# Design review: a minibinder against a DUF433 domain-containing protein

The site on this DUF433 domain-containing protein from an Actinomycetes bacterium posed a problem of mixed chemistry. Tryptophan, leucine and valine side chains lay among arginines, glutamates and asparagines, so a binder had to cover nonpolar surface while giving nearby polar groups partners in place of water. The starting design was a helical minibinder of 85 residues. All structures and effects on binding described here were inferred by computation, and none was measured.

Target sequence: MSRTDLQHRSFRLSKALLERLRRHATTRQSSQTLLVERYIAEGIAMDTYPLILFRDSPVGRRATLEGTRLDVAQVVETIHNEGGSIEGAAAYLSLTPVQVRACVRYFADHRDEVVDYTKRVGAENGRLRAAWEREQAVLV

Starting binder sequence: DKKDRAFGYVQFFIKLLERALKKGKITEEIKKKVLNQIDNLAGNYLVNDSDDDIDEIFEAEMDKLAKKYGLEKEYEELKKEKKKQ

Co-folded model of the target and the binder:
């Protein structure tokens, strides 16, 4: 839905910032437009959802829980494994209920993003497992 | 190799869960759920190319799951068997 609703708007930004953006896009082999859209979306998200940060992975950008090694997808998975219990997930992960609720709030408003990331992780894990299984078959 | 170690842990836990199922300590539904949990741990570790200590992460998770489902005895027995190789 959102990818087909593009609109044009212009901003006057400093030359130094625009040059840094241009260089960064080149280094990442990406477009300035895609980076600007990501940076704006993430900046707004971090202002809106306390304790939520963003990190790269080999299969894409992901929402993470500040101060931990966990991402939102992992916390949400644990909630489901604990029967929907925030306190259960918090105890299992050694987190506060505030930290767990932060992930719930983000997920509720960004479900497709988090689900799509989870699918990409699953697909890559499946590929890695298949490769590992082929290697093991040679050794037996 | 991170792949060998991670999937090795998954295979170890599969054996634990199969024994627990045969002893009637868990249901088939619980076996599927827990296996999915440990497999997802492997996926998250490998796909994120984590620098974390793999043994600490997997052993901590396996300890929690064994405790949660009352499998501590079977877990310790299987660990002893693996030391014999």

Each trial mutated the running best, initially the starting design. Mutated residues always belonged to the binder, and the partners they touched to the target.

## Trial 1: V47F + D52N + L65M

Binder Val47, on helix 2, rested against target Val59, Val121 and Glu124. Loop residue Asp52 formed a salt bridge with Arg69, and Leu65 on helix 3 grazed Tyr92. The mutations were predicted to weaken binding greatly. No reliable pose emerged, though phenylalanine may have been too bulky for the valine's place.

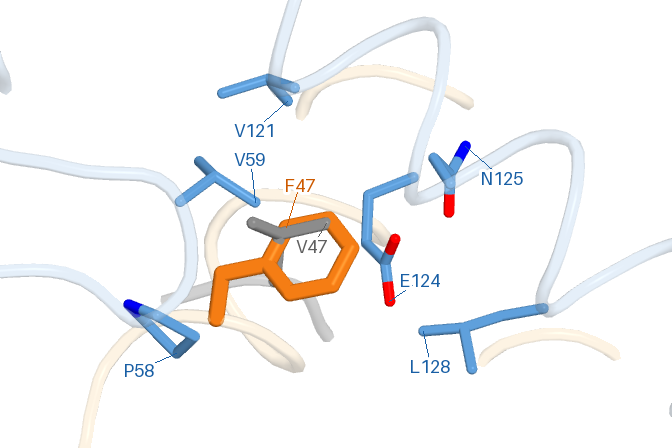
V47F, with the old side chain gray, the new one orange, and target residues including Val59, Val121 and Glu124 blue. The close-ups each come from a single predicted structure, whose polar contacts are dashed; some don't hold up in repeat predictions, and the text doesn't count them.

## Trial 2: F7D + G8W + N48Y

On binder helix 1, Phe7 lay against target Leu128, Arg129 and Trp132, and Gly8 brushed Trp132. Loop residue Asn48 hydrogen-bonded to Tyr117. By the model, this variant was far less likely to bind, and its placement was uncertain. Putting a carboxylate against nonpolar surface was a plausible cost, as was adding two large rings.

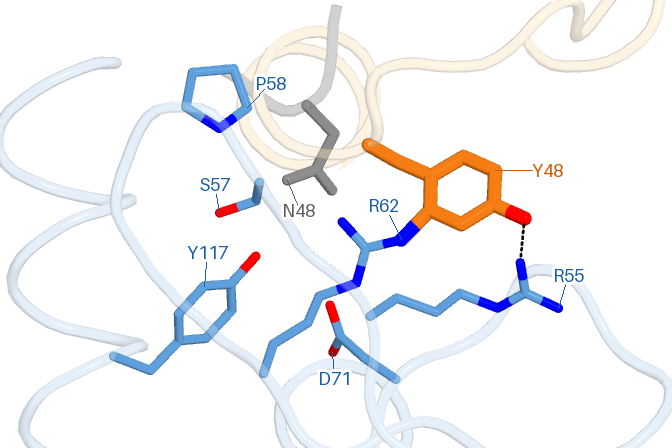
N48Y beside target residues including Arg62 and Tyr117.

## Trial 3: F7L + N36D

Leucine replaced the binder ring covering target Leu128, Arg129 and Trp132, while Asn36 on helix 2, just within reach of Glu77, became aspartate. The pair was predicted to be very harmful. With no dependable complex to inspect, the lost aromatic face and repulsion from target Glu77 both remained possible causes.

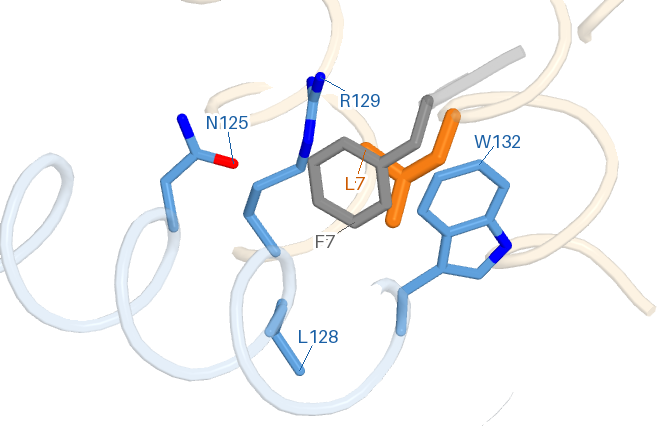
F7L with target Asn125, Leu128, Arg129 and Trp132.

## Trial 4: F7L + N44T

The same leucine mutation beside target Trp132 came with threonine at binder Asn44, which lay against Gln74 from helix 2. Predicted binding fell sharply, and the model settled on no pose. The repeat cast suspicion on F7L, although β-branched threonine could also have strained the helix.

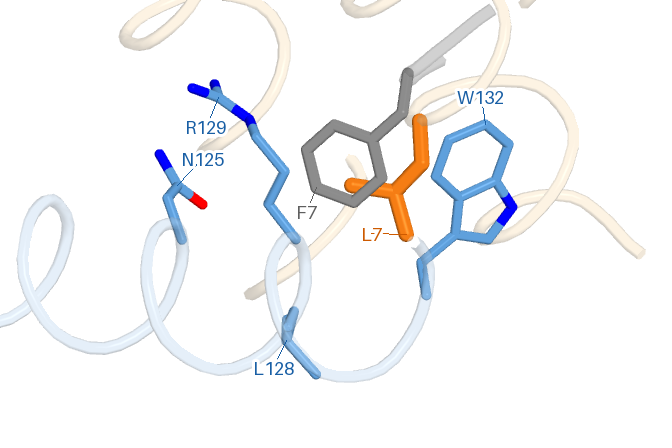
F7L facing target Leu128, Arg129 and Trp132.

## Trial 5: Q37T + D39Q + N48R

On binder helix 2, Gln37 touched target Asn81, while Asp39 hydrogen-bonded to Asn125 and paired with Arg129. In the loop, Asn48 bonded to Tyr117. The model judged the variant much less likely to bind.

Thr37 only skimmed target Asn81 and Tyr92. Gln39 kept the backbone bond to Asn125 but lost the side-chain bond and salt bridge. Arg48 bonded to the backbone of Arg69 but approached positively charged Arg62, and binder Val47 lost Val121. Lost polar pairing and charge repulsion probably both contributed.

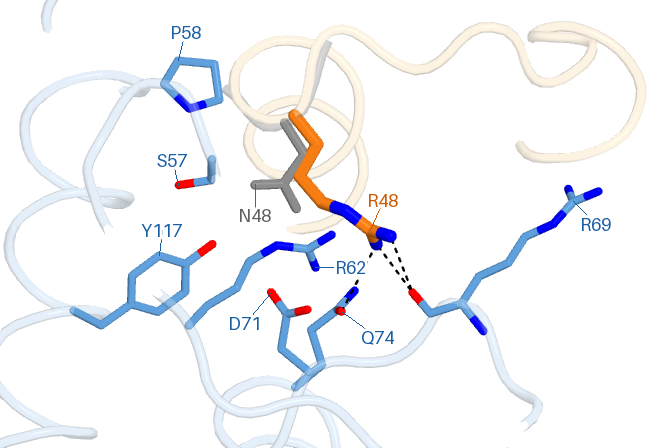
N48R among target residues including Arg62, Arg69 and Tyr117.

## Trial 6: K3M + V47P

Binder Lys3, on helix 1, lay along target Leu128 and Trp132 and paired with Glu135, while Val47 met Val59, Val121 and Glu124. Replacing both was predicted to do severe harm, and no trustworthy pose resulted. Proline, which lacks a backbone amide hydrogen, may have distorted the end of helix 2.

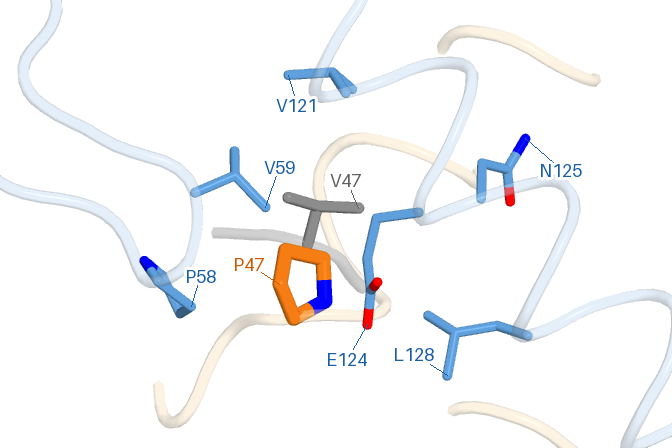
V47P, laid onto the earlier design's pose, near target Val59, Val121 and Glu124.

## Trial 7: G8K + N40S

Binder Gly8 had only marginal contact with target Trp132, and Asn40 on helix 2 both touched and hydrogen-bonded to Glu77. These mutations were predicted to strengthen binding, and the variant became the running best.

Ser40 kept the bond with a smaller side chain, and Lys8 lightly touched target Trp132 and Gln136. Binder Asp4 gained a hydrogen bond to Gln136 and no longer sat close to negatively charged Glu135. That adjustment may have helped, but neither mutation could be credited separately.

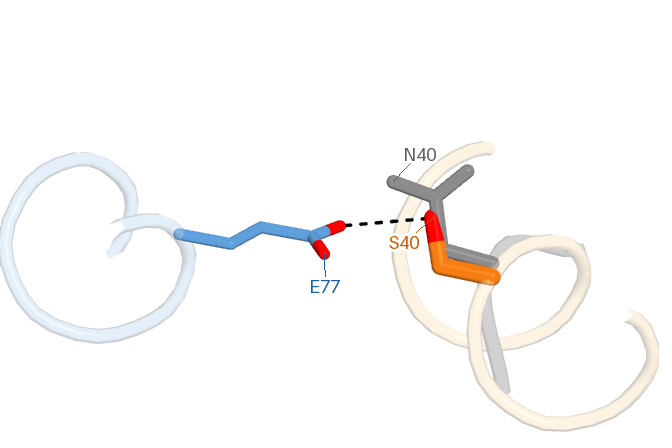
N40S beside target Glu77.

## Trial 8: D4R + N36D

Binder Asp4, on helix 1, hydrogen-bonded to target Trp132 and Gln136, and Asn36 grazed Glu77. A large loss of binding was predicted. Arg4 scarcely reached Trp132, and Asp36 found no lasting partner. Arginine's side chain cannot accept hydrogen bonds as a carboxylate does, which likely explained part of the loss.

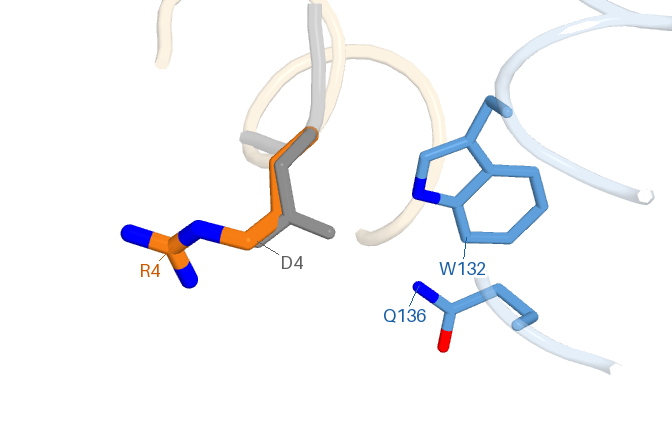
D4R with target Trp132 and Gln136.

## Trial 9: D4S + K8Q + D39M

Binder Asp4 bonded to target Trp132 and Gln136, Lys8 brushed both, and Asp39 engaged Asn125 and Arg129. The combination was far less likely to bind, by the model. Neither Ser4 nor Gln8 held a contact, and Met39 merely leaned on Arg129. Losing polar links on both helices was the probable cost.

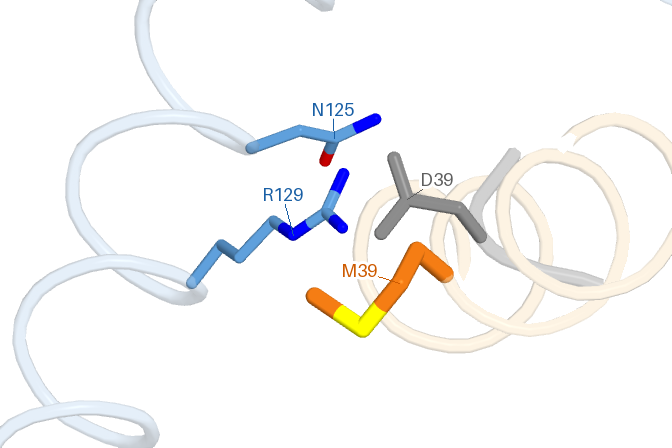
D39M with target Asn125 and Arg129.

## Trial 10: Q11W + D52H

Binder Gln11, on helix 1, rested on target Trp132, and Asp52 paired with Arg69. The mutations were predicted to be harmless but brought no clear gain, so they were not kept.

Trp11 made no steady contact, and His52 touched Arg69 without a salt bridge. Binder Asn48 switched its hydrogen bond, by then with target Arg62, to Ser57, while Val47 lost Val121 and Asp1 neared Glu135. The Arg69 bridge appeared dispensable in this setting.

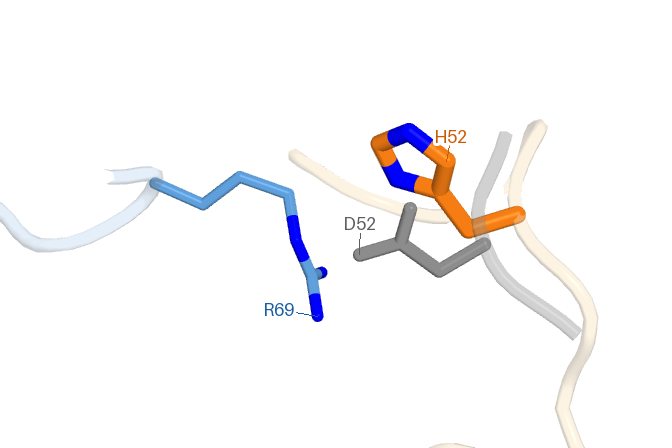
D52H beside target Arg69.

## Trial 11: K3R + F7A

Binder Lys3 and Phe7 together covered target Leu128 and Trp132, with Lys3 also reaching Glu135 and Phe7 reaching Arg129. This pair was predicted to weaken binding substantially. Arg3 kept the salt bridge and both new residues touched Trp132, but both lost Leu128, as did binder Leu46. Binder Asp4 also lost its bond to Gln136. Removing the ring plausibly loosened the whole cluster.

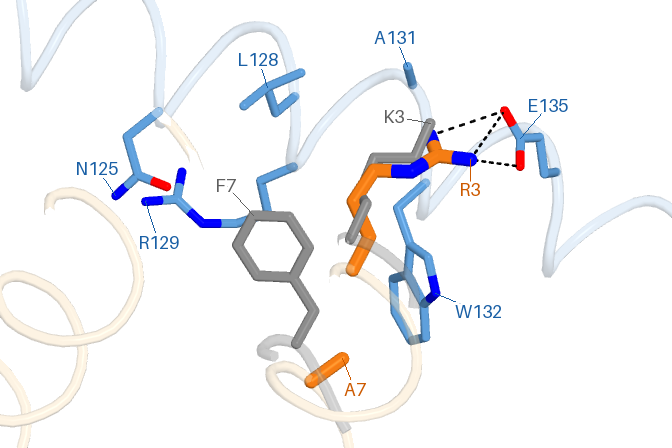
K3R + F7A with target residues including Leu128, Trp132 and Glu135.

## Trial 12: K3Y + G43Y + L65I

Binder Lys3 spanned target Leu128, Trp132 and Glu135. Gly43 on helix 2 skimmed Val121 and Asn125, and Leu65 skimmed Tyr92. By the model, binding became much less likely.

Tyr43 pressed against target Val59, Val121, Glu124 and Asn125, and the binder shifted. Tyr3 retained only Leu128, binder Gln37 moved from Asn81 to Tyr92, Asp39 lost a bond to Asn125, and Leu46 left Leu128. Glycine may have allowed a close approach that tyrosine prevented despite its added contacts.

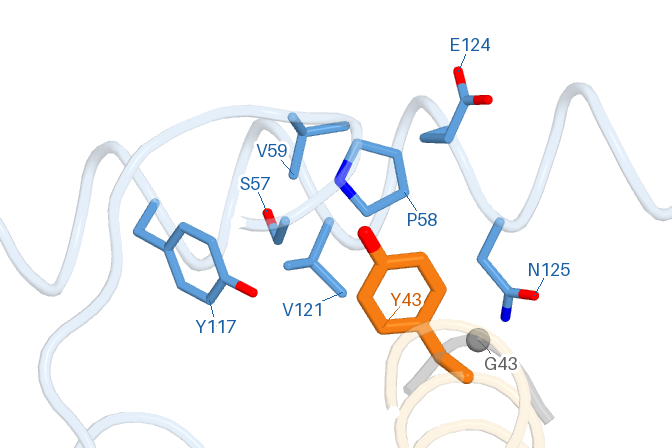
G43Y among target residues including Val59, Val121, Glu124 and Asn125.

## Trial 13: F7R + N44D + E61L

Binder Phe7 sat on the patch around target Trp132, Asn44 touched Gln74, and Glu61 on helix 3 hydrogen-bonded to Tyr92. The set was predicted to be highly harmful and could not be placed reliably. Arg7 might have repelled target Arg129, and a leucine side chain could not have preserved the bond to Tyr92.

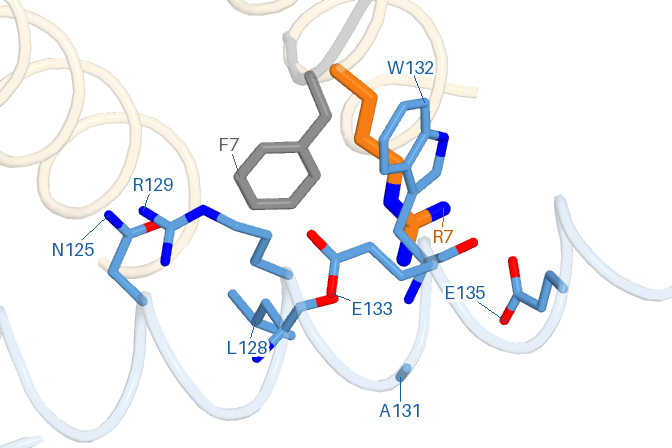
F7R, laid onto the earlier design's pose, near target Leu128, Arg129 and Trp132.

## Trial 14: F7M + K8R + K64L

Binder Phe7 covered target Leu128, Arg129 and Trp132, Lys8 brushed Trp132 and Gln136, and Lys64 on helix 3 bonded to the backbone of Tyr92. Much weaker binding was predicted.

Met7 and Arg8 kept their predecessors' partners, whereas Leu64 lost the hydrogen bond and most of its contact. That loss could have mattered, or flexible methionine may have been a poor substitute for a flat ring even with the same neighbours.

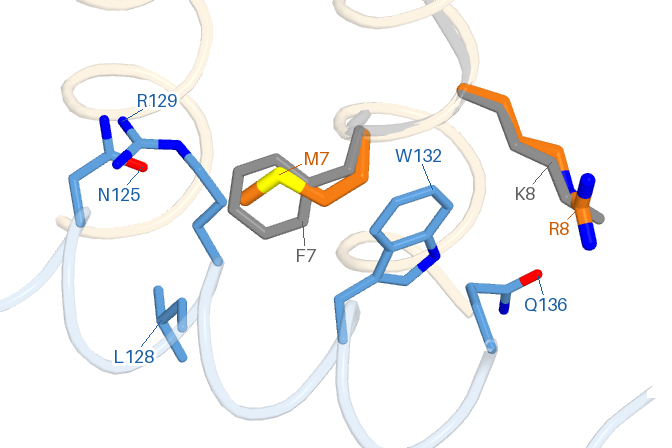
F7M + K8R with target residues including Leu128, Arg129, Trp132 and Gln136.

## Trial 15: Q11D + A42S + L46F

Binder Gln11 touched target Trp132, while on helix 2 Ala42 grazed Asn125 and Leu46 met Leu128. The model found this variant more likely to bind, and all three mutations joined the running best.

Asp11 stayed against Trp132 and formed a salt bridge with Arg129, Ser42 hydrogen-bonded to Asn125, and Phe46 lay on Leu128. Binder Gln37 gained a bond to Asn81, and the Gly43 backbone one to Asn125. In exchange, binder Asp39 gave up its salt bridge and side-chain bond, and Val47 lost Glu124. Redistributed polar pairing and a broader nonpolar face could each have helped.

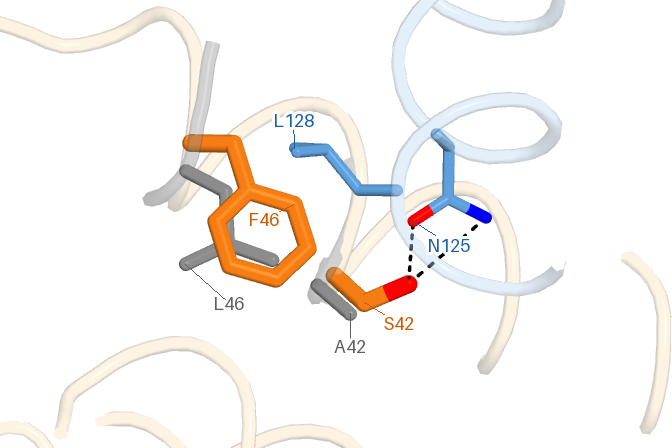
A42S + L46F with target Asn125 and Leu128.

## Trial 16: K3I + K83A

Binder Lys3 still touched target Leu128 and Trp132 and paired with Glu135, whereas Lys83 on helix 4 had no stable target partner. Predicted binding was essentially unchanged, and the running best stood. Ile3 retained only Trp132, and Ala83 remained out of contact, suggesting that the Glu135 bridge contributed little on balance.

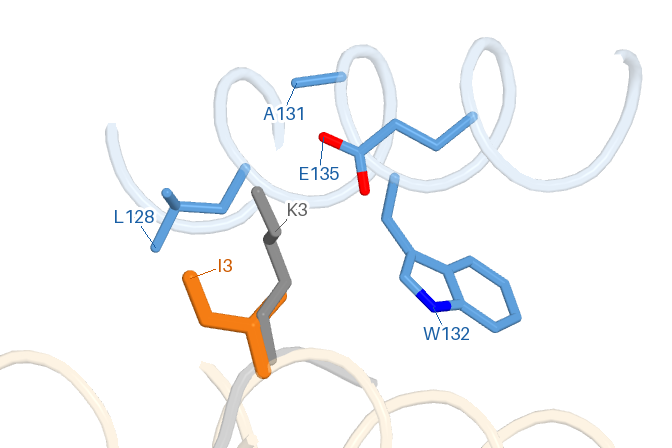
K3I with target Leu128, Ala131, Trp132 and Glu135.

## Trial 17: F7D + V47M

Binder Phe7 lay across target Leu128, Arg129 and Trp132, and Val47 against Val59 and Val121. Changing both was predicted to weaken binding drastically, leaving no credible pose. Charge in place of the ring was a likely cause, which left methionine's own effect unknown.

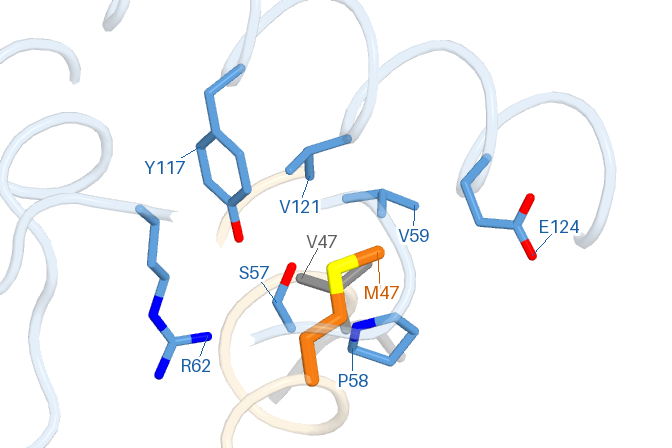
V47M near target residues including Val59 and Val121.

## Trial 18: D39I + F46Y + D52S

Binder Asp39 bonded through its backbone to target Asn125, Phe46 touched Leu128, and Asp52 paired with Arg69. The variant was far less likely to bind, by the model, and its position was unresolved. The earlier contacts did not readily explain so large a drop, though burying tyrosine's hydroxyl was one possible cost.

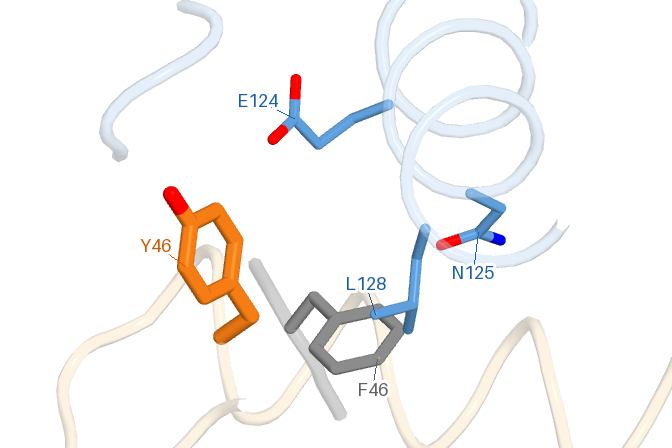
F46Y with target Glu124, Asn125 and Leu128.

## The resulting design

The overall best came from trial 15 and carried G8K + Q11D + N40S + A42S + L46F. It was predicted to bind more strongly than the starting design, and its interface was modelled with confidence.

Final binder sequence: DKKDRAFKYVDFFIKLLERALKKGKITEEIKKKVLNQIDSLSGNYFVNDSDDDIDEIFEAEMDKLAKKYGLEKEYEELKKEKKKQ

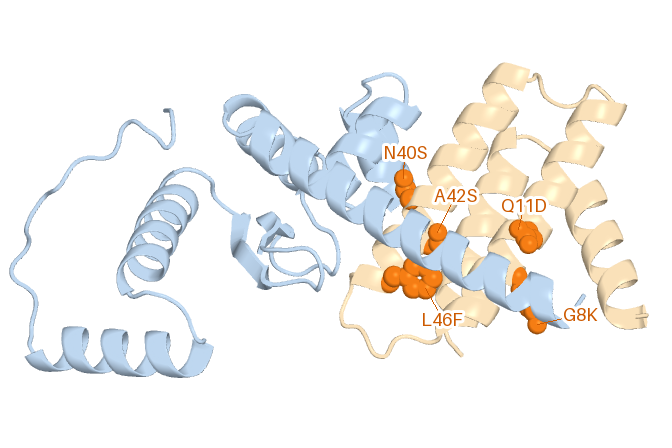
The whole final complex, with the target pale blue, the binder pale orange, and side chains that differ from the start as orange spheres.

## What this target wanted from a binder

The predictions favored a nonpolar centre, with binder Phe7 over target Leu128, Arg129 and Trp132, phenylalanine or leucine at position 46 against Leu128, and compact Val47 against Val59 and Val121. Every variant that replaced Phe7 or Val47 was predicted to bind far more weakly, although each carried other mutations too.

Around that centre, the model preferred short polar side chains on the binder: Asp4 for target Trp132 and Gln136, Ser40 for Glu77, Ser42 for Asn125, and an aspartate at position 11 or 39 for Arg129. Binder Lys33 and Gln37 bonded to target Asn81, Asn48 to Arg62, and Glu61 and Lys64 to Tyr92, while Lys68 paired with Glu82, though none of these was tested alone. The salt bridges from binder Lys3 and Asp52 looked more negotiable.

The predictions argued against removing the ring at binder position 7, adding bulk at 43, 47 or 48, placing proline at 47, replacing Asp4 or Asp39, and putting an acid at 36 near target Glu77. Because mutations always came in groups, these remained inferences about individual positions.